# Mutating a minibinder against an Ignavibacterium peroxiredoxin

A phenylalanine in a surface loop marked the binding site on the target, a thioredoxin-dependent peroxiredoxin from Ignavibacterium. The starting design was a minibinder of 92 residues. All structures and binding effects described here were predicted by computation, not measured.

Target: MKVGDIAPDFTILNQQGEEFNLYKNLNRNVLLIFYPKDNTLVCSNQLRDYQLNIEKFNQLDVQLVAINIADKETHKNFCDNIDINFPVLSDVDKKVSEQYSALNLFGQNKRMIVLIGKDKKIKLIRKMFSITYITSDELVKEIISLPLN

Starting design: MKSEDEIAREFVEEKLEEWKEEYGLSEEEVDELFDIGMEIIREATKKEGRFNPKYISVDPEEIELDDDLFDLLASLLELFVEYYEELEKEEQ

Predicted complex (target, then binder):
Amino acid sequence: MKVGDIAPDFTILNQQGEEFNLYKNLNRNVLLIFYPKDNTLVCSNQLRDYQLNIEKFNQLDVQLVAINIADKETHKNFCDNIDINFPVLSDVDKKVSEQYSALNLFGQNKRMIVLIGKDKKIKLIRKMFSITYITSDELVKEIISLPLN
Amino acid sequence: MKSEDEIAREFVEEKLEEWKEEYGLSEEEVDELFDIGMEIIREATKKEGRFNPKYISVDPEEIELDDDLFDLLASLLELFVEYYEELEKEEQ
């Protein structure tokens, strides 16, 4: 999977038990945020940073969508605990993570982002060390440099 | 007696040996994982004497490892964070 490829479509549940379909949400650019595990310090700091700065992504017409293999109830509790309002998707059968090459050697989610443009094409892929994350400010600067709408 | 690297190697040695056998790594691949991981974590701990990921200067996209080795590097870094956190607790 590389920049310029067509992003695979999918439908899975968010933390409220509602369906999220990727292609139906591409009226905006979509930033898929793959992360290893709910309720860890690094994951909490990453998602809280992105939520705190969500208006910067909105100004770029970018929807935030987090995803990992935990079930919707685990995600609901996590989002309530750290006040996350963007969708957090449950890839319990690992199929979406496999399609996006977002599983590590141990079958767990990598910390990785994929920006998908309104044209369904992958615009950006960034993998991270699991012990750190790209801040919202750094990510916004990188997205601004991209040829989006 | 023992260098910082030798002590850190001993901390992760059992896990490195497990990976070597399970994933068919050469001695050179194991040594490379350790050296890259140690360099990264050393950068992240030197400035403040404690782990701070903002001081990691290496871009993950620039590391020339295949995907499996990169995943092992990522897991090794988690072990090193545990190691340095244990050392920090002993200093308290």

That phenylalanine, target F129, lay between strand residues R126 and K127 and loop residues S130 to T132. Another target loop contributed N104 to F106. Each trial was compared with the parent, the best design up to that point, and only predicted gains were carried forward.

## 1. F51L+P60K+F70M

Binder loop residues F51 and P60 touched target I131 and F129, respectively, while F70 in helix 3 lay against K127 and F129. The combination gave a large predicted loss. The variant could not be placed reliably on the target. Disrupted packing around F129 was a plausible cause, but no single mutation could be blamed.

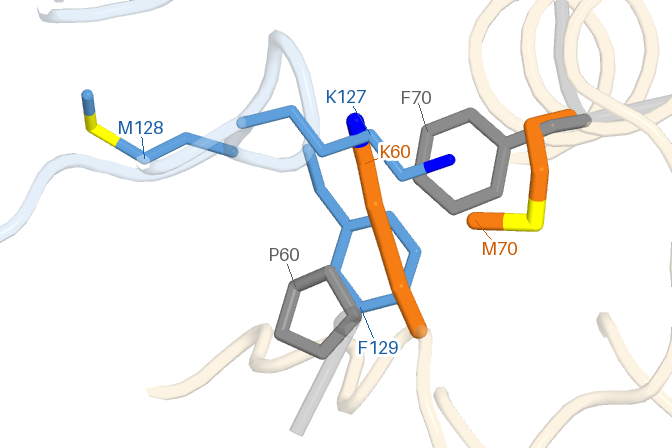
F70M and P60K near target K127, M128 and F129, with the variant laid onto the parent's pose (old side chains gray, new ones orange, target residues blue). Dashes in these pictures mark polar contacts in a single prediction; the discussion ignores those that don't recur across predictions.

## 2. I40E

From helix 2, binder I40 rested against target F129. Computed binding fell sharply with glutamate there. No dependable binding mode emerged, probably because a carboxylate is costly to bury beside an aromatic ring.

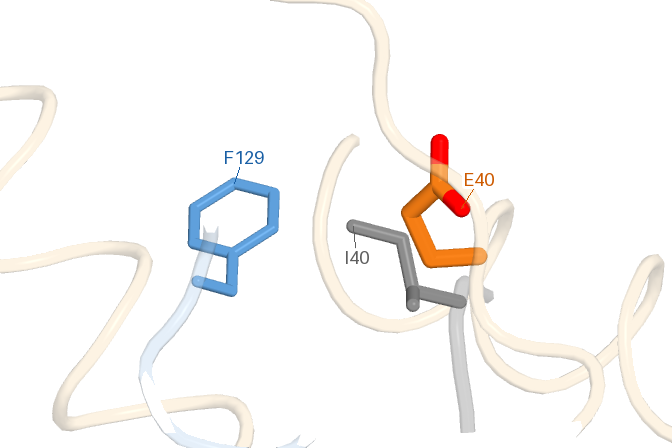
I40E beside target F129.

## 3. E48S+K54E+S75A

Binder loop residues E48 and K54 had no lasting target contact, and S75 in helix 3 touched target F106. Computed binding went up, and the variant became the parent. A75 still met F106, while S48 and E54 stayed clear of the target. Binder P60 picked up K127, and F51 loosened from I131. Alanine may have suited both the helix and the nonpolar ring better than serine, although it was never tested alone.

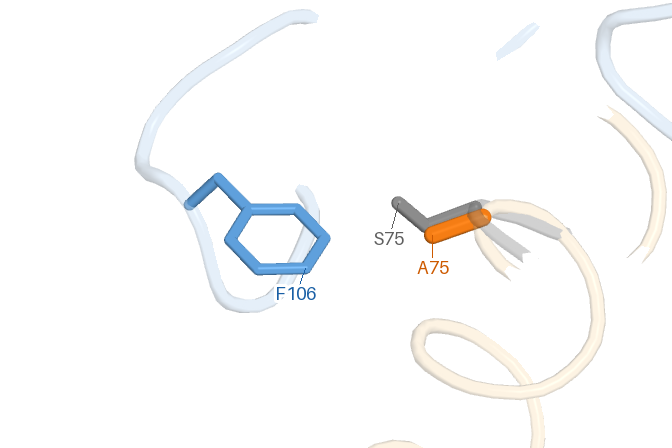
S75A beside target F106.

## 4. P60E+D71V

Binder P60 lay along target K127, M128 and F129. D71 in helix 3 touched N104 and L105 and hydrogen-bonded to the L105 backbone. The result was a large predicted loss, with no trustworthy placement of the binder. Valine's side chain cannot hydrogen-bond, and glutamate lacks proline's rigid nonpolar ring, so either mutation could have been responsible.

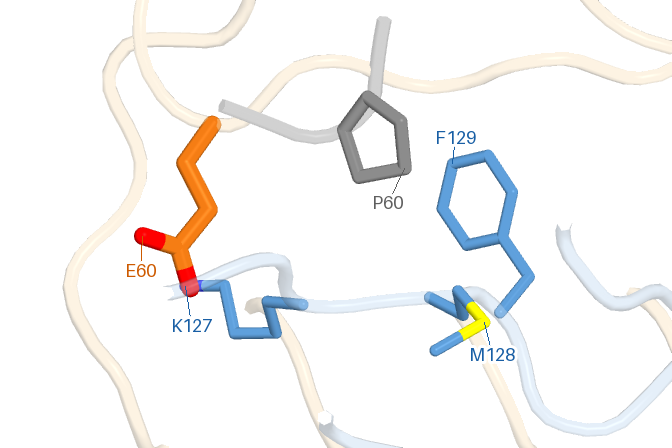
P60E near target K127, M128 and F129, with the variant laid onto the parent's pose.

## 5. I56T+L73I

Binder loop residue I56 spanned target F129, I131 and T132, while L73 in helix 3 only grazed F129. Computed binding dropped steeply. T56 retained only T132, and I73 settled against F129. Binder F51 regained I131 and D67 formed a salt bridge with K127, but P60 left M128 and E61 no longer packed against K127. The smaller, polar threonine probably covered the hydrophobic patch poorly, though a β-branched isoleucine could also have strained helix 3.

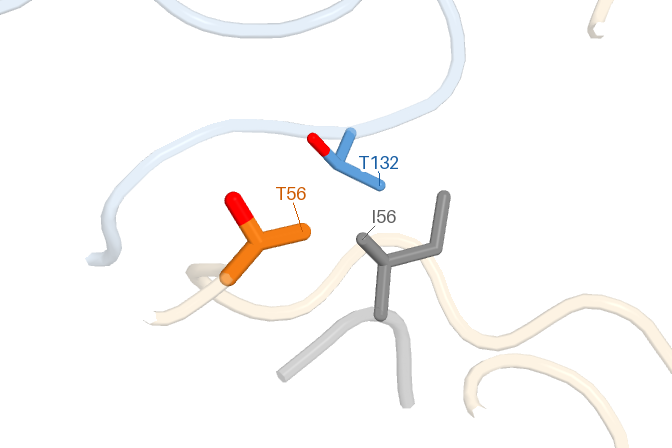
I56T near target T132, with the old binder laid onto the new pose.

## 6. F51L+I56F

In the parent, binder F51 brushed target I131, and I56 touched F129, I131 and T132. This pair produced a predicted loss. L51 made no persistent contact, F56 reached I131 and T132 but not F129, and E61 lost its packing against K127. Like threonine, phenylalanine at 56 missed F129, suggesting that shape mattered as well as hydrophobicity. Neither replacement was tested alone.

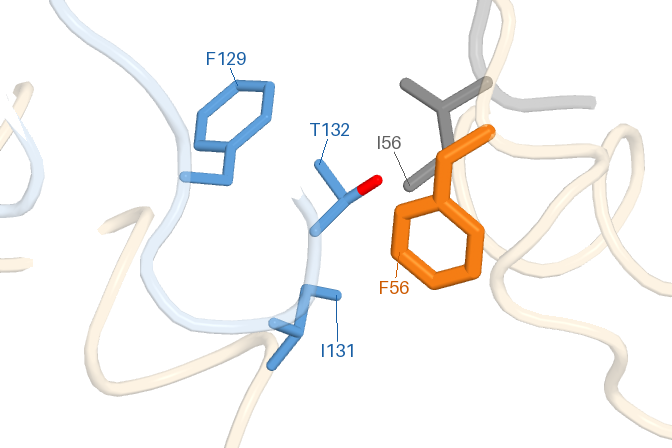
I56F with target F129, I131 and T132.

## 7. V58T+E61Q

In the binder loop, V58 touched target F129, and E61 lay against K127 and hydrogen-bonded to its backbone. A predicted gain followed, and both mutations were kept. T58 stayed on F129, while Q61 preserved the hydrogen bond and also lay against R126. However, binder I56 lost F129, E78 lost I131, and the salt bridge from D59 to target R126 disappeared. Glutamine's amide may have suited the strand backbone, but these mixed changes did not clearly explain the gain.

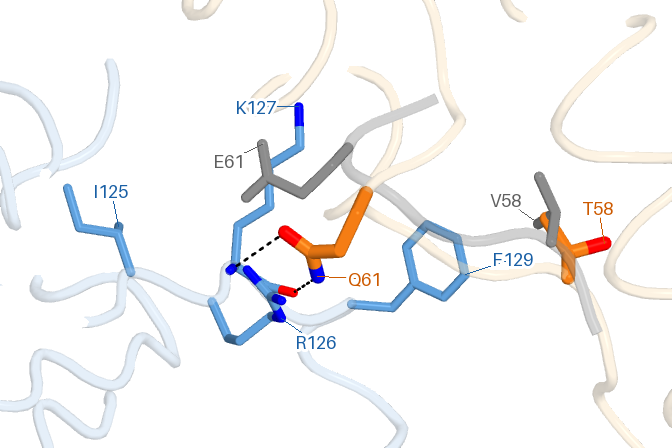
E61Q and V58T with target I125, R126, K127 and F129.

## 8. I40P

Binder I40 still contacted target F129. Proline there brought a large predicted loss and left the binder without a credible position. It probably distorted helix 2 while removing the isoleucine's reach. Together with I40E, this pointed to a need for a nonpolar, helix-compatible side chain.

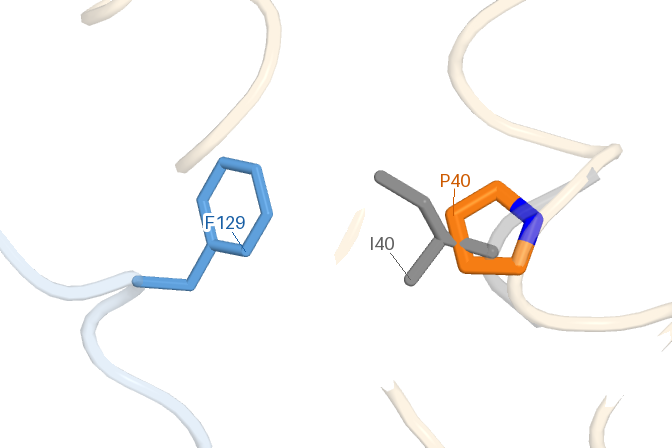
I40P beside target F129.

## 9. P53A+F70Q

Binder loop residue P53 lightly touched target I131 and T132, and F70 covered K127, M128 and F129. Computed binding went down a long way. A53 touched T132, but Q70 had no stable target contact. Binder P60 lost K127, while L73 closed onto F129. Removal of the aromatic ring at 70 was the likelier cause, although P53A may have contributed.

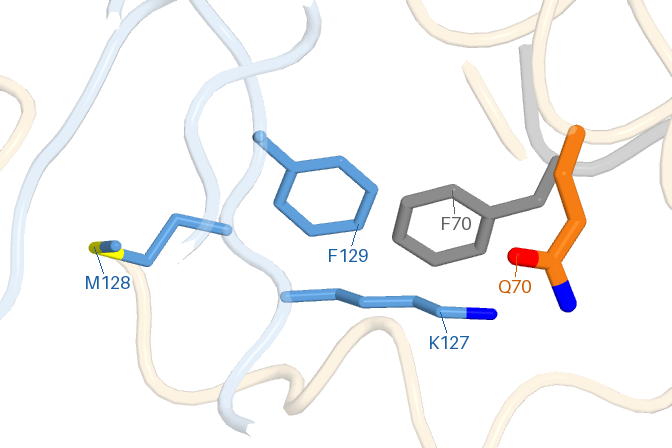
F70Q near target K127, M128 and F129.

## 10. L72D+L77I

Both leucines sat in binder helix 3, with L72 against target L105 and L77 against F129 and I131. The predicted loss was large, and the complex had no well-defined arrangement. Aspartate put a charge at a hydrophobic contact, which seemed the harsher change, but the altered branching at 77 could not be cleared.

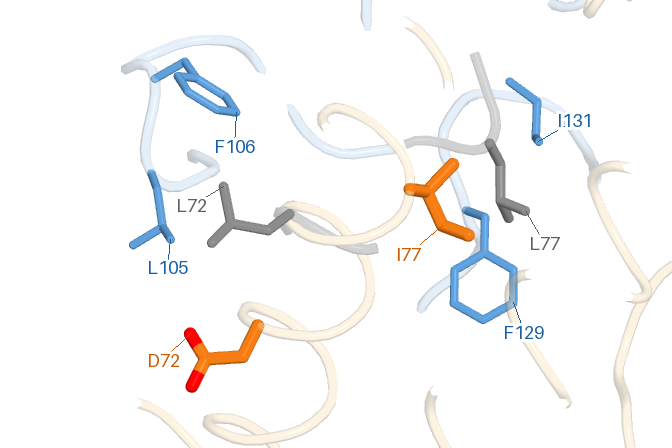
L77I and L72D with target L105, F106, F129 and I131.

## 11. A74D

A74 in binder helix 3 hydrogen-bonded to target S130 through its own backbone. Aspartate raised computed binding, and this variant became the parent. D74 lay against F129 and S130 and hydrogen-bonded to both the backbone and the side chain of S130. Binder I56 also regained F129. A short polar side chain apparently satisfied groups on the target loop that a methyl could not.

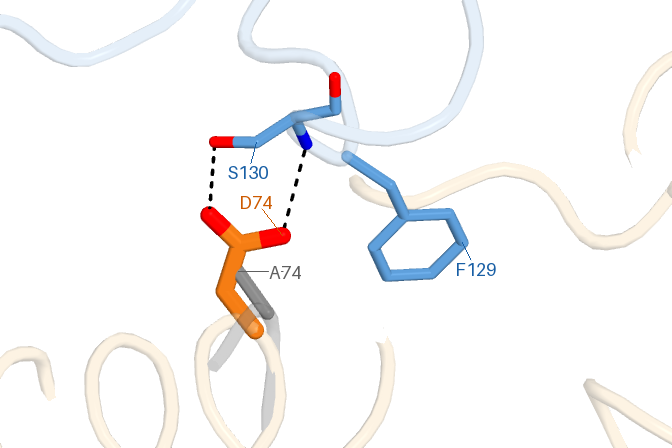
A74D with target F129 and S130.

## 12. D74N

Binder D74 touched target F129 and was hydrogen-bonded to S130. With asparagine, computed binding was essentially unchanged, so D74 stayed. N74 kept the packing and the bond to the S130 backbone, and its own backbone also bonded to S130. Binder F70 added a contact with M128. Size and hydrogen bonding therefore seemed more important at 74 than charge.

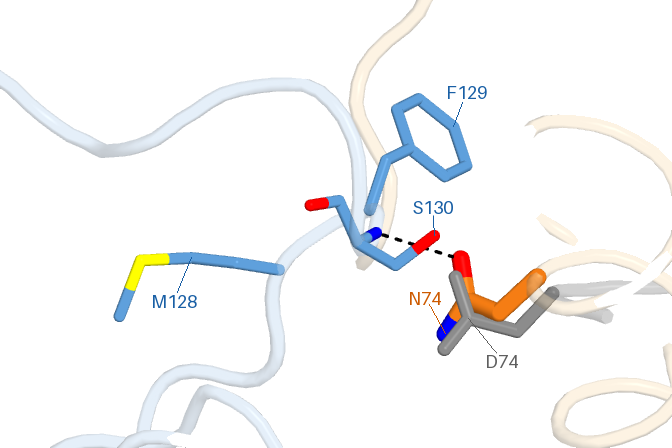
D74N with target M128, F129 and S130.

## 13. E54Q

Binder loop residue E54 had no regular contact with the target. Glutamine made no appreciable difference to computed binding and was not kept. Q54 nevertheless touched target T132 and Y133 and hydrogen-bonded to the Y133 backbone, while binder P53 gained I131. These contacts at the rim may have done little more than replace interactions with water.

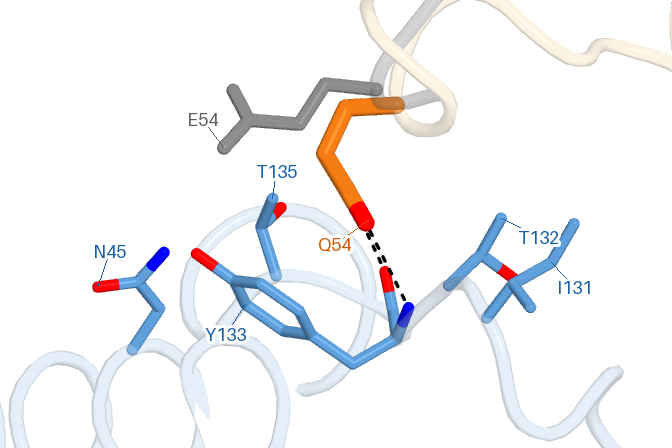
E54Q with target N45, I131, T132, Y133 and T135.

## 14. F70Y

Binder F70 lay against target K127 and F129. Computed binding held level with tyrosine, and the parent was retained. Y70 made the same contacts, suggesting that the ring did the work and the hydroxyl was merely tolerated.

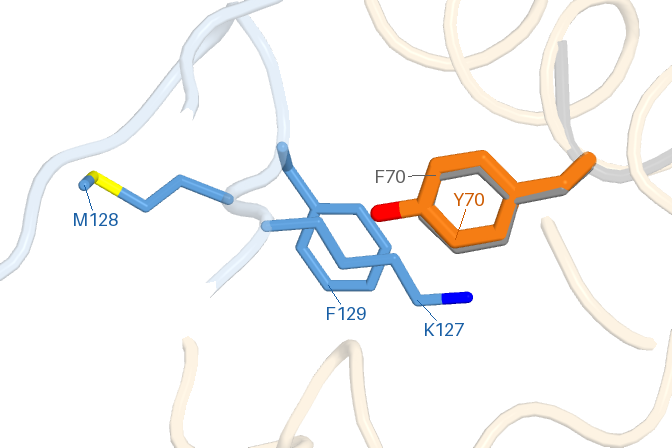
F70Y with target K127, M128 and F129.

## 15. F70R

Arginine replaced the same binder ring, which touched target K127 and F129. Computed binding went down. R70 did not hold a target contact. Binder I56 lost F129, P60 lost K127 and Q61 lost R126, although L73 gained F129. Repulsion from K127 was possible, but neutral glutamine had also lost contact here, making the missing ring the more general explanation.

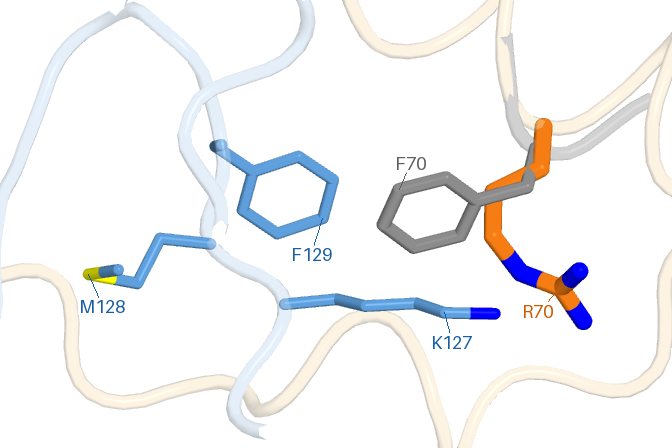
F70R near target K127, M128 and F129.

## 16. T58N+I63V+D68R

Binder loop residues T58 and I63 both touched target F129, and D68 in helix 3 touched L105. Together the mutations caused a large predicted loss. N58 moved to target I134 and hydrogen-bonded to E138, V63 only skimmed F129, and R68 stayed on L105. Binder Q61 lost R126 and its hydrogen bond to K127. A salt bridge from D67 to K127 and an L73 contact with F129 appeared. The loop seemed to have slipped off F129, though the mutations' separate effects were unresolved.

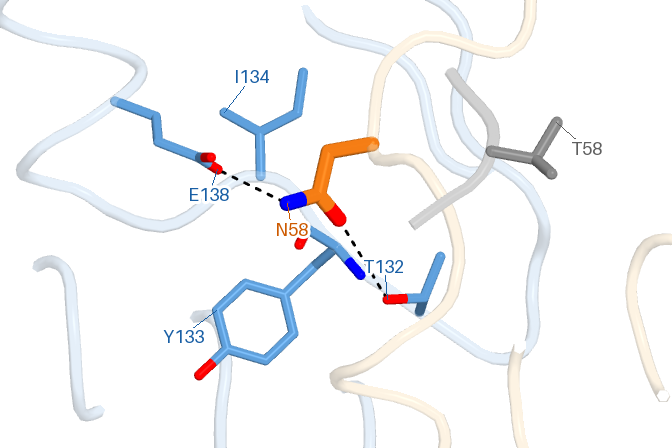
T58N with target T132, Y133, I134 and E138, with the old binder laid onto the new pose.

## Final design and requirements of the site

The best design came from trial 11 and carried E48S+K54E+V58T+E61Q+A74D+S75A. It showed a large predicted gain over the start, and its interface was modelled with confidence.

Final design: MKSEDEIAREFVEEKLEEWKEEYGLSEEEVDELFDIGMEIIREATKKSGRFNPEYISTDPQEIELDDDLFDLLDALLELFVEYYEELEKEEQ

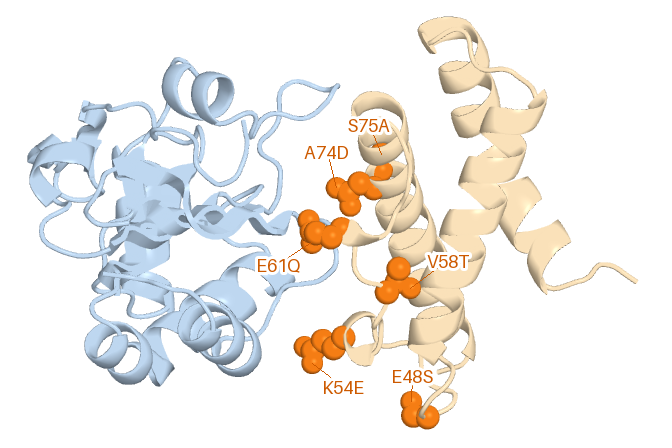
The final complex, with the target pale blue, the binder pale orange and side chains that differ from the start shown as orange spheres.

The predictions favored a close, mostly nonpolar enclosure of target F129 by binder I40, I56, T58, P60, I63, F70 and L77, extended over target I131 by I56, L77 and V81. Single mutations supported isoleucine at 40 and an aromatic ring, phenylalanine or tyrosine, at 70. Evidence for the others came from contacts and combined mutations. Target L105 and F106 formed a second hydrophobic patch, met mainly by binder Y23, L72 and A75.

Polar residues were favored where they could hydrogen-bond to the target: aspartate or asparagine at binder position 74 for S130, with Q61 and D71 bonding to the backbones of K127 and L105. The predictions argued against charge or proline at 40 and nonaromatic residues at 70. Less directly, they argued against charge at 60 or 72 and loop mutations that uncovered F129. Extra rim contacts from position 54 brought no predicted benefit.